Antibody Fv variants against a CENP-V/GFA domain-containing protein

The starting design is an antibody Fv that meets its target, a CENP-V/GFA domain-containing protein from the Telluria group, mainly through its heavy-chain loops.

Target sequence: MLKGSCLCGGVVYHADGKVRDASHCYCTMCQKGHGAGAGSYVNVGNAGLTYERGAELVTEFASSEAGRRGFCRVCGSTLYWRSTREPDNIAIALGTLEPEYDGPVQRELYTDTKPAWLPKA

Starting design: VH: QITLKESGPTLVKPTQTLTLTCTFSGFSLDDEGVEVSWIRQPPGKALEWLASINQNGHKSYNPSLKSRLTVTKDTSKNQVVLTMTNMDPVDTATYYCARLTSFYTIYWGQGTLVTVSS VL: DIQMTQSPSSLSTSVGDRVTITCRASQDLYKFLAWYQQKPGKAPKLLIYDADTLASGVASRFSGSGSGTDFTFTISSLQPEDVATYFCQQYLTLRLTFGQGTKLEIK

Modelled complex:
């Protein structure tokens, strides 16, 4: 079971689904969505997020026809990405996990747009 | 429901250029985590990846064929187009388009057989 | 490129027999390996994804196992309709690569 919260602590969640993998995504939407060189995620199947607190603070941005990016509207923390076409799966932002994610990160996605200012792997 | 369908000529003469169109439904190429790939299978042989195009318009090519391949997209028509130059009889194959999802499930088109002969 | 080495290249066995096909990757895939069934003139049909997860609508006699570099596909009890070519496919990277296939026949 994964647990996490946003920067301000107003949103607290857990996820009971099965961890599939973790990744760094360098696509330009992830870069802009996080204000960072990548979006870093753990992909979880068979469940969404369960909010222990602050479900009303979660706002979704429709970043594409099917893409939805959840964030805390108070502090701006990006919490997850999901696709309306794949409702059984959710990508949870690694930086919101408590305790910190200690599993492997298996993939780097869309390295064709990896910013030059990031360290080489 | 995700579907993909390949269209284009089924017979091409040596040295001609092949142009194949993948028309799809049930997704947009502009959705995050979406990539469409072209894959071929010569009769009785293994599948071979040719090219891919992602939601940003970034293109990837099989290095052994890169000089002969171009992939483009038209998001408004839900189409991805493969062009392969200087066709040779060894390029006779069934050509598939396929979609890799954000969570890595692959959907295949039905395939189209392209025969290259005089 | 990630090389996929599949064995055997062909297999002839009897209805009701257990079938085992193996696939070896040139580098660690974690669990990003799929198994396909392909009948002549048809597109590949997904049977197993993430090494061991049965695709929707696929008969339970099909199974997969393994992680890392060594993967196994099993048909627990061969049926006449299972005559086909089977191959593995890696998707750790977007440069998809495929096993050469195993042609399965009935004696």
């Amino acid at each position: 079971m994964l647990k996490g919260s946003c920067l301000c602590g107003g949103v607290v969640y857990h996820a009971d689904g099965k961890v599939r993998d973790a990744s760094h995504c360098y696509c330009t939407m992830c870069q802009k969505g996080h204000g960072a060189g990548a979006g870093s995620y753990v992909n979880v199947g068979n469940a969404g997020l369960t909010y222990e607190r602050g479900a009303e603070l979660v706002t979704e941005f429709a970043s594409s026809e099917a893409g939805r990016r959840g964030f805390c509207r108070v502090c701006g923390s990006t919490l997850y990405w999901r696709s309306t076409r794949e409702p059984d799966n959710i990508a949870i932002a690694l930086g919101t996990l408590e305790p910190e994610y200690d599993g492997p990160v298996q993939r780097e996605l869309y390295t064709d747009t990896k910013p030059a200012w990031l360290p080489k792997a | 429901q995700i579907t993909l369908k390949e269209s284009g000529p089924t017979l091409v003469k040596p040295t001609q250029t092949l142009t194949l169109t993948c028309t799809f439904s049930g997704f947009s190429l502009d959705d995050e985590g979406v990539e469409v790939s072209w894959i071929r299978q010569p009769p009785g042989k293994a599948l071979e990846w040719l090219a891919s195009i992602n939601q940003n318009g970034h293109k990837s090519y099989n290095p052994s064929l890169k000089s002969r391949l171009t992939v483009t997209k038209d998001t408004s028509k839900n189409q991805v187009v493969l062009t392969m130059t200087n066709m040779d009889p060894v390029d006779t194959a069934t050509y598939y388009c396929a979609r890799l999802t954000s969570f890595y499930t692959i959907y295949w088109g039905q395939g189209t057989l392209v025969t290259v002969s005089s | 490129d990630i090389q996929m080495t599949q064995s055997p290249s062909s297999l002839s066995t009897s209805v009701g027999d257990r079938v085992t096909i193996t696939c070896r990757a040139s580098q660690d895939l974690y669990k990003f390996l799929a198994w396909y069934q392909q009948k002549p003139g048809k597109a590949p049909k997904l049977l197993i994804y993430d090494a061991d997860t049965l695709a929707s609508g696929v008969a339970s006699r099909f199974s997969g196992s393994g992680s890392g570099t060594d993967f196994t596909f099993t048909i627990s009890s061969l049926q006449p309709e299972d005559v086909a070519t089977y191959f593995c496919q890696q998707y750790l990277t977007l440069r998809l690569t495929f096993g050469q296939g195993t042609k399965l026949e009935i004696k």

All structures, and all judgments of whether a substitution strengthens, weakens or maintains binding, are computed rather than measured. Numbering is sequential along each chain. Antibody residues are marked heavy or light, and unmarked residues are the target's.

In CDR-H1, heavy Glu32 forms a salt bridge with Arg69 and hydrogen bonds with Ser63 and Ser64, while heavy Asp31 pairs with Arg85. CDR-H2 lies against Tyr110 and Asp112, and heavy Phe103 in CDR-H3 rests against Asn43 and Trp81. The light chain covers Arg20, Gln106 and Arg107. Each variant is built on and compared with the incumbent, the best design so far.

The first variant changes heavy Gly33, which only grazes Tyr110 from CDR-H1, to Phe. It ranks better and becomes the incumbent. The new ring lies against Cys25, Trp81 and Tyr110, probably covering nonpolar surface that glycine leaves open.

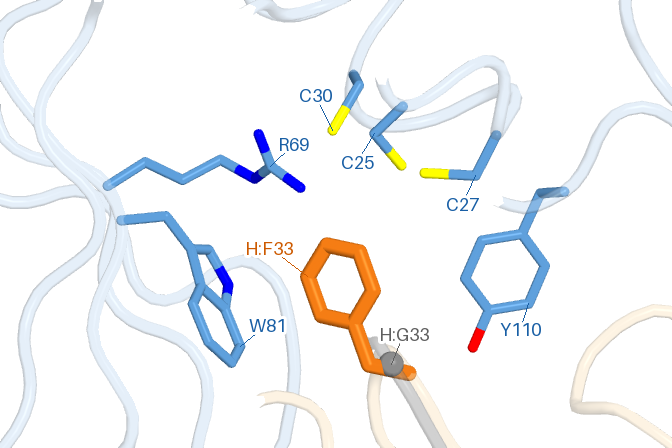
Heavy Gly33 to Phe is shown with Cys25, Trp81 and Tyr110, the old residue in gray, the new in orange and the target's in blue. Only one of the repeated predictions is pictured each time, with dashes for its possible hydrogen bonds; some don't hold up in repeat predictions, and the text doesn't count them.

Heavy Glu32 to Asp shortens the acid that engages Ser63, Ser64, Arg69 and Trp81. This variant ranks worse and is set aside. The salt bridge and side-chain hydrogen bonds survive, but close contact with the serines is lost, as is the hydrogen bond from heavy Tyr104 to Arg107. A looser fit in this setting may be responsible.

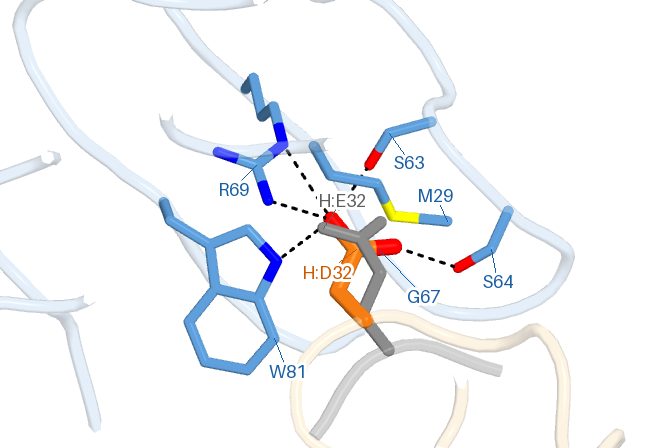
Heavy Glu32 to Asp is shown with Ser63, Ser64 and Arg69.

The next variant pairs heavy Ser102 to Phe, at a CDR-H3 position touching Trp81, with light Tyr91 to Glu, whose backbone bonds to Arg107. It ranks far better, and both substitutions are kept. Heavy Phe102 reaches Cys25, Tyr41, Asn43, Trp81 and Leu109, while light Glu91 simply retains the backbone bond. Burial of the ring is a plausible explanation, although neither substitution is tested alone.

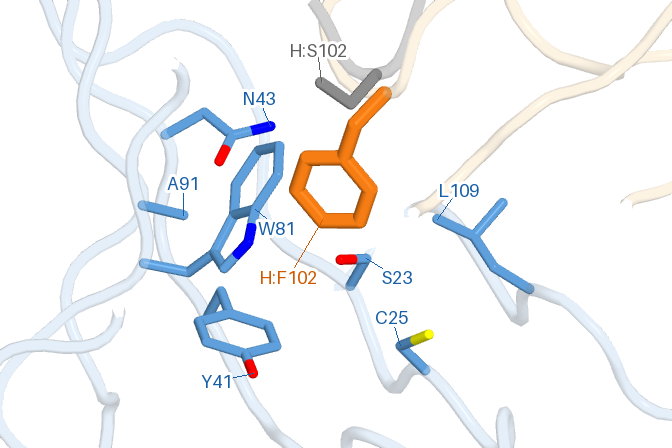
Heavy Ser102 to Phe is shown with Cys25, Tyr41, Trp81 and Leu109.

Heavy Glu32 to Ile, heavy Phe33 to Tyr and heavy Asn54 to His together alter the partner of Arg69, the ring now against Cys25, Cys27 and Cys30, and a hydrogen bond to Asp112. The result ranks far worse. No reliable pose emerges, so contacts cannot explain the drop, though isoleucine cannot form a salt bridge.

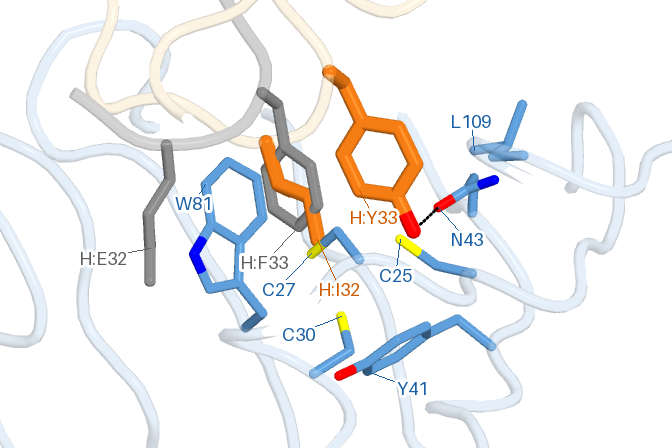
Heavy Glu32 to Ile and heavy Phe33 to Tyr are shown with Cys25, Cys27, Cys30 and Trp81.

Another variant combines heavy Glu32 to Met and heavy Asn54 to His with heavy Phe103 to Ser, replacing a ring that contacts Asn43, Trp81, Glu86 and Asn89 through Ala91. It too ranks far worse, and its placement is uncertain. Losing both a charged anchor and a large nonpolar side chain may be more than the interface tolerates.

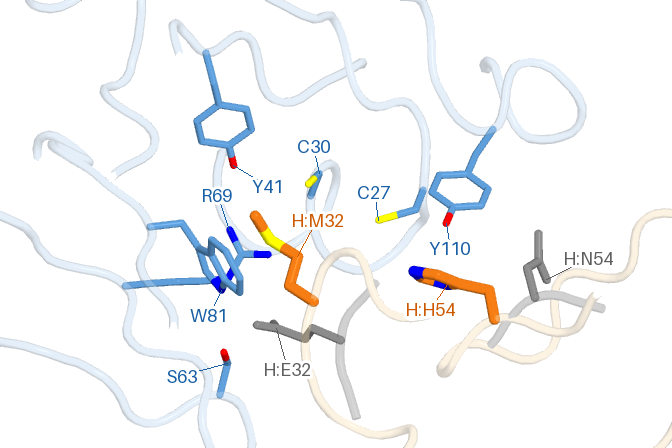
Heavy Glu32 to Met and heavy Asn54 to His are shown with Arg69, Trp81 and Tyr110.

Heavy Phe27 to Glu, heavy Glu32 to Val and light Asp50 to Tyr replace a ring that skims Arg85 and the acids paired with Arg69 and Arg20. The combination ranks worse. Heavy Glu27 contacts Arg85, light Tyr50 lies against Val19 and Arg20, and heavy Val32 keeps only Met29 and Trp81. The lost salt bridges and hydrogen bonds probably matter, and heavy Phe33 also loses the cysteines.

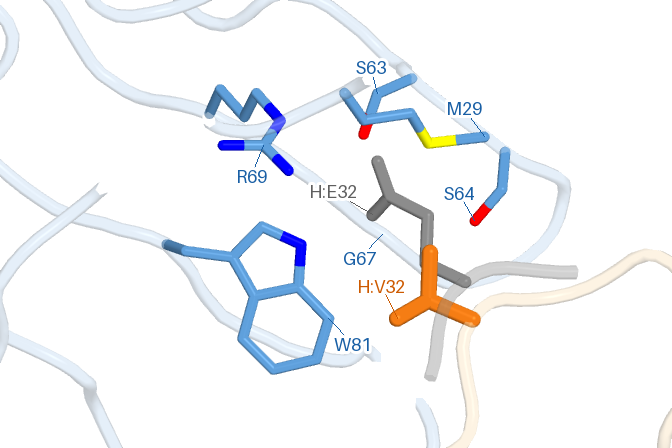
Heavy Glu32 to Val is shown with Met29, Arg69 and Trp81.

Heavy Asn56, a CDR-H2 residue in faint contact with Thr28, Asp112 and Thr113, is next changed to Leu. Alone, this substitution ranks far worse. Leucine reaches Cys27 and Tyr110, while heavy Phe33 loses Cys27 and heavy Asp31 loses its bond to Ser64. The leucine may intrude on surface that CDR-H1 already uses.

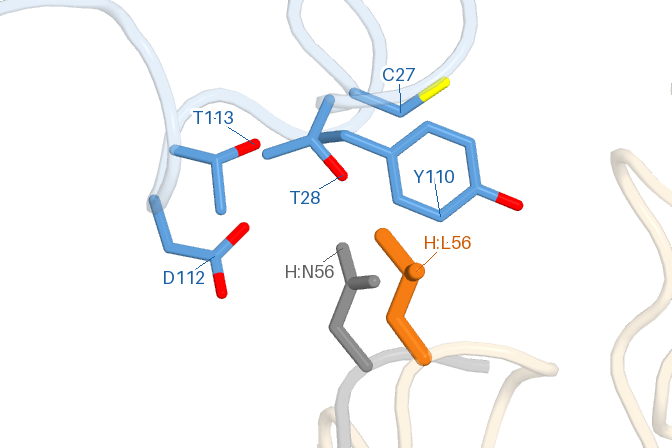
Heavy Asn56 to Leu is shown with Cys27, Thr28 and Tyr110.

Heavy Asn56 to Asp revisits that position, alongside heavy Phe103 to Tyr at the ring beside Trp81, Ile90 and Ala91. The pair ranks far worse. Heavy Asp56 hydrogen bonds to Thr28, but heavy Tyr103 loses those nonpolar neighbors and heavy Asn54 no longer bonds to Asp112. Either a poorly accommodated hydroxyl or an added negative charge near Asp112 could contribute.

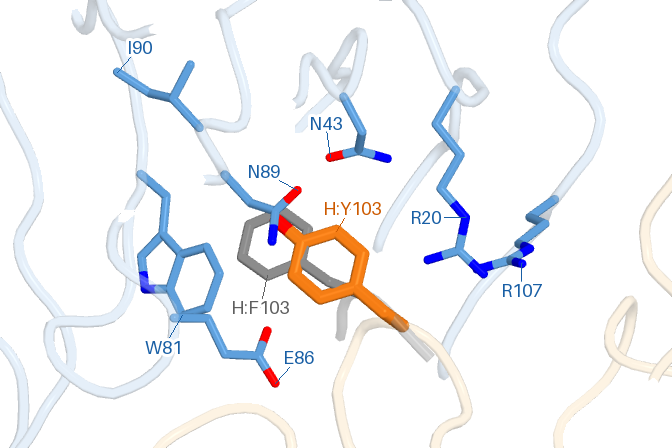
Heavy Phe103 to Tyr is shown with Arg20, Trp81 and Ile90.

Heavy Phe103 to Tyr is then combined with heavy Asn54 to Ser and heavy Gln55 to Trp, at CDR-H2 positions that both touch Tyr110. This ranks worse than the incumbent. Heavy Trp55 adds contact with Cys27, but heavy Ser54 lacks the bond to Asp112. Heavy Tyr103 again misses Ile90 and Ala91, suggesting that the pocket prefers an unsubstituted ring.

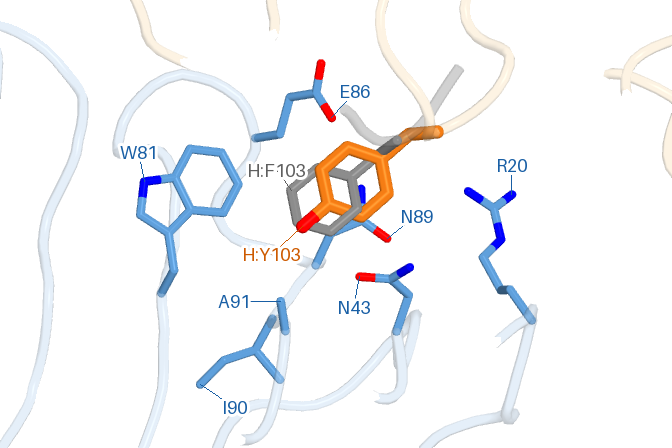
Heavy Phe103 to Tyr is shown with Asn43, Trp81, Ile90 and Ala91.

Heavy Phe27 to Gln and heavy Tyr107 to Arg change residues that brush Arg85, while light Asp50 to Trp replaces the partner of Arg20. Together they rank worse. Heavy Gln27 contacts Arg85, heavy Arg107 finds no lasting partner, and light Trp50 lies against Lys18 and Arg20. That basic patch probably prefers an acid, though hydrogen bonds to target Arg20 and Arg107 also disappear elsewhere.

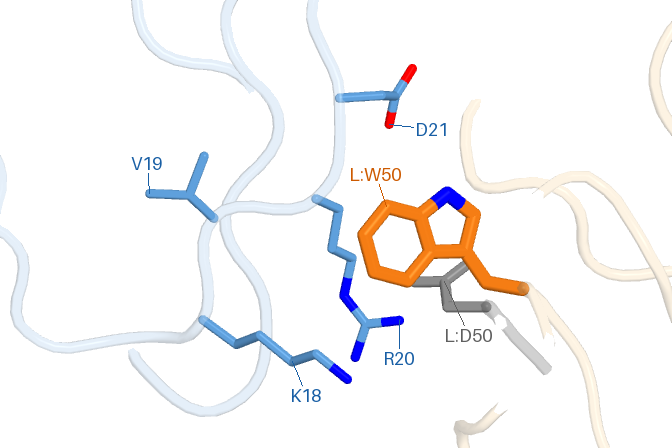
Light Asp50 to Trp is shown with Lys18 and Arg20.

Heavy Tyr104 to Phe removes the hydroxyl from a CDR-H3 residue that touches and hydrogen bonds to Arg107. The variant ranks better and takes over as incumbent. The ring keeps Arg107 and gains Leu109, so nonpolar contact appears to be worth more here than the hydrogen bond.

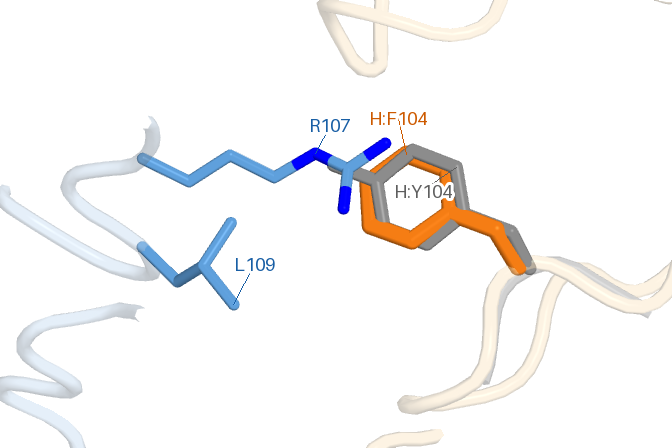
Heavy Tyr104 to Phe is shown with Arg107 and Leu109.

The next variant makes heavy Phe103 to Glu in the pocket beside Trp81, light Asp50 to Glu opposite Arg20, and light Leu92 to Tyr, where the backbone bonds to Arg107. It ranks far worse. Heavy Glu103 pairs with Arg20, light Glu50 with Lys18 and Arg20, and light Tyr92 bonds to Gln106. These polar gains seem unable to offset vacating the pocket and placing an acid near Glu86.

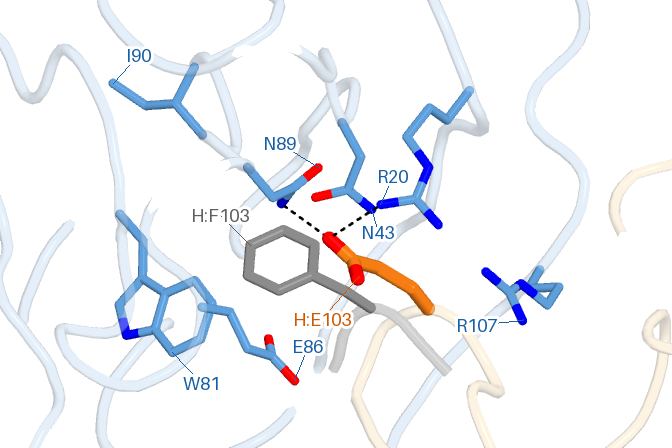
Heavy Phe103 to Glu is shown with Arg20, Glu86 and Asn89.

Heavy Phe103 to Asn changes the same pocket residue by itself, and the design ranks far worse. Asparagine keeps the backbone bond to Arg20 and adds a hydrogen bond to Glu86, but all the ring's packing is gone. This is the most direct evidence that the position needs nonpolar bulk.

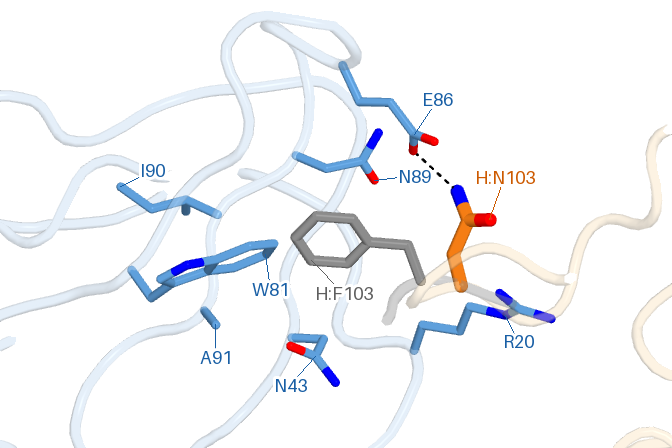
Heavy Phe103 to Asn is shown with Trp81, Glu86, Ile90 and Ala91.

Heavy Asp31 to Glu and heavy Glu32 to Asp exchange the acids that engage Ser64, Arg85 and Arg69, while light Phe32 to Leu replaces a ring against Asp21, Gln106 and Arg107. The variant ranks better, and all three are carried forward. Heavy Glu31 gives up Arg85 but settles against Glu65 and Ala66, and heavy Asp32 holds Arg69 and the serines. Light Leu32 keeps only Gln106, while nearby light-chain residues gain contact with Pro104, Gln106 and Leu109. Since heavy Asp32 ranks worse alone in an earlier background, its effect may depend on its neighbors or be outweighed by the other substitutions.

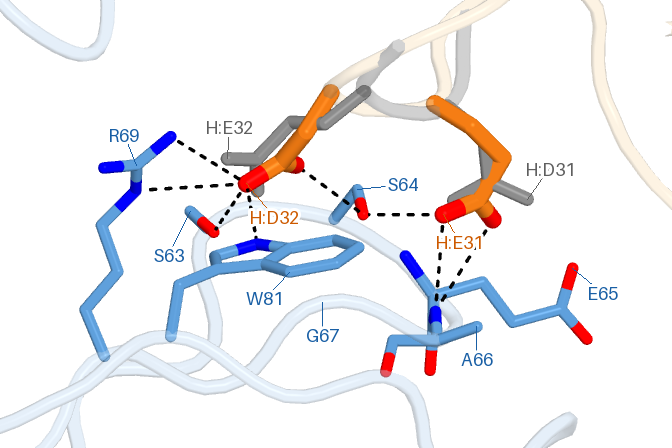
Heavy Glu32 to Asp and heavy Asp31 to Glu are shown with Ser64, Glu65, Ala66 and Arg69.

Heavy Asp32 to Phe, heavy Phe33 to Tyr and heavy Phe104 to Tyr alter the partner of Arg69 and the rings against the cysteines and Leu109. The set ranks far worse. Heavy Phe32 takes over the cysteine patch, heavy Tyr33 instead meets Leu109 and Tyr110, and heavy Tyr104 bonds to Asp21. The rearrangement abandons Arg69 and the serines, a likely cost.

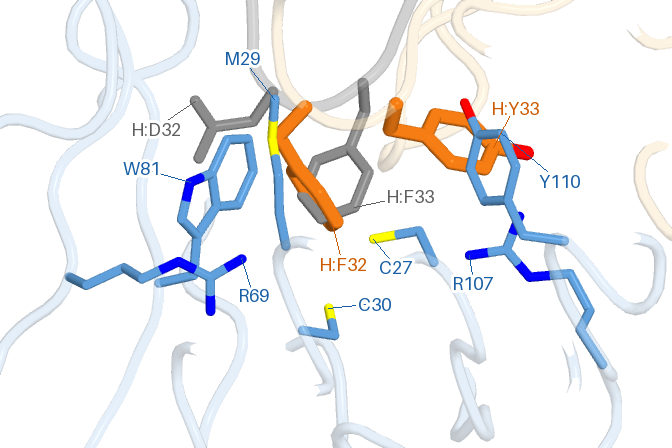
Heavy Asp32 to Phe and heavy Phe33 to Tyr are shown with Cys27, Arg69, Trp81 and Tyr110.

The best design overall carries heavy Glu31, Asp32, Phe33, Phe102 and Phe104 with light Leu32 and Glu91. It ranks far better than the start, and its interface is predicted with confidence.

Final design: VH: QITLKESGPTLVKPTQTLTLTCTFSGFSLDEDFVEVSWIRQPPGKALEWLASINQNGHKSYNPSLKSRLTVTKDTSKNQVVLTMTNMDPVDTATYYCARLTFFFTIYWGQGTLVTVSS VL: DIQMTQSPSSLSTSVGDRVTITCRASQDLYKLLAWYQQKPGKAPKLLIYDADTLASGVASRFSGSGSGTDFTFTISSLQPEDVATYFCQQELTLRLTFGQGTKLEIK

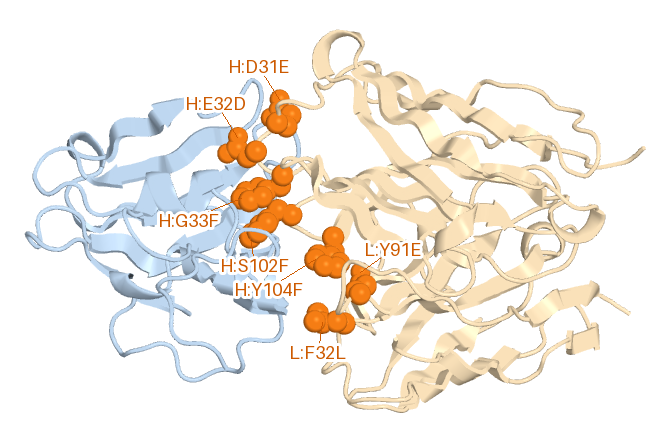
The final complex is shown with the target in pale blue, the antibody in pale orange and side chains that differ from the start as orange spheres.

Against this target, the predictions favor an aromatic core with acidic anchors around it. Phenylalanine suits heavy 33 over the cysteines, heavy 102 against Tyr41 and Trp81, heavy 103 beside Ile90 and Ala91, and heavy 104 against Arg107 and Leu109. They also favor an acid at heavy 32 for Arg69 and the serines, Asp at light 50 for Arg20, and Asn at heavy 54 for Asp112, although these preferences rest on combined substitutions. The changes to avoid are polar replacements at heavy 103, hydroxyls on the core rings, nonpolar residues at heavy 32, and leucine in place of heavy Asn56.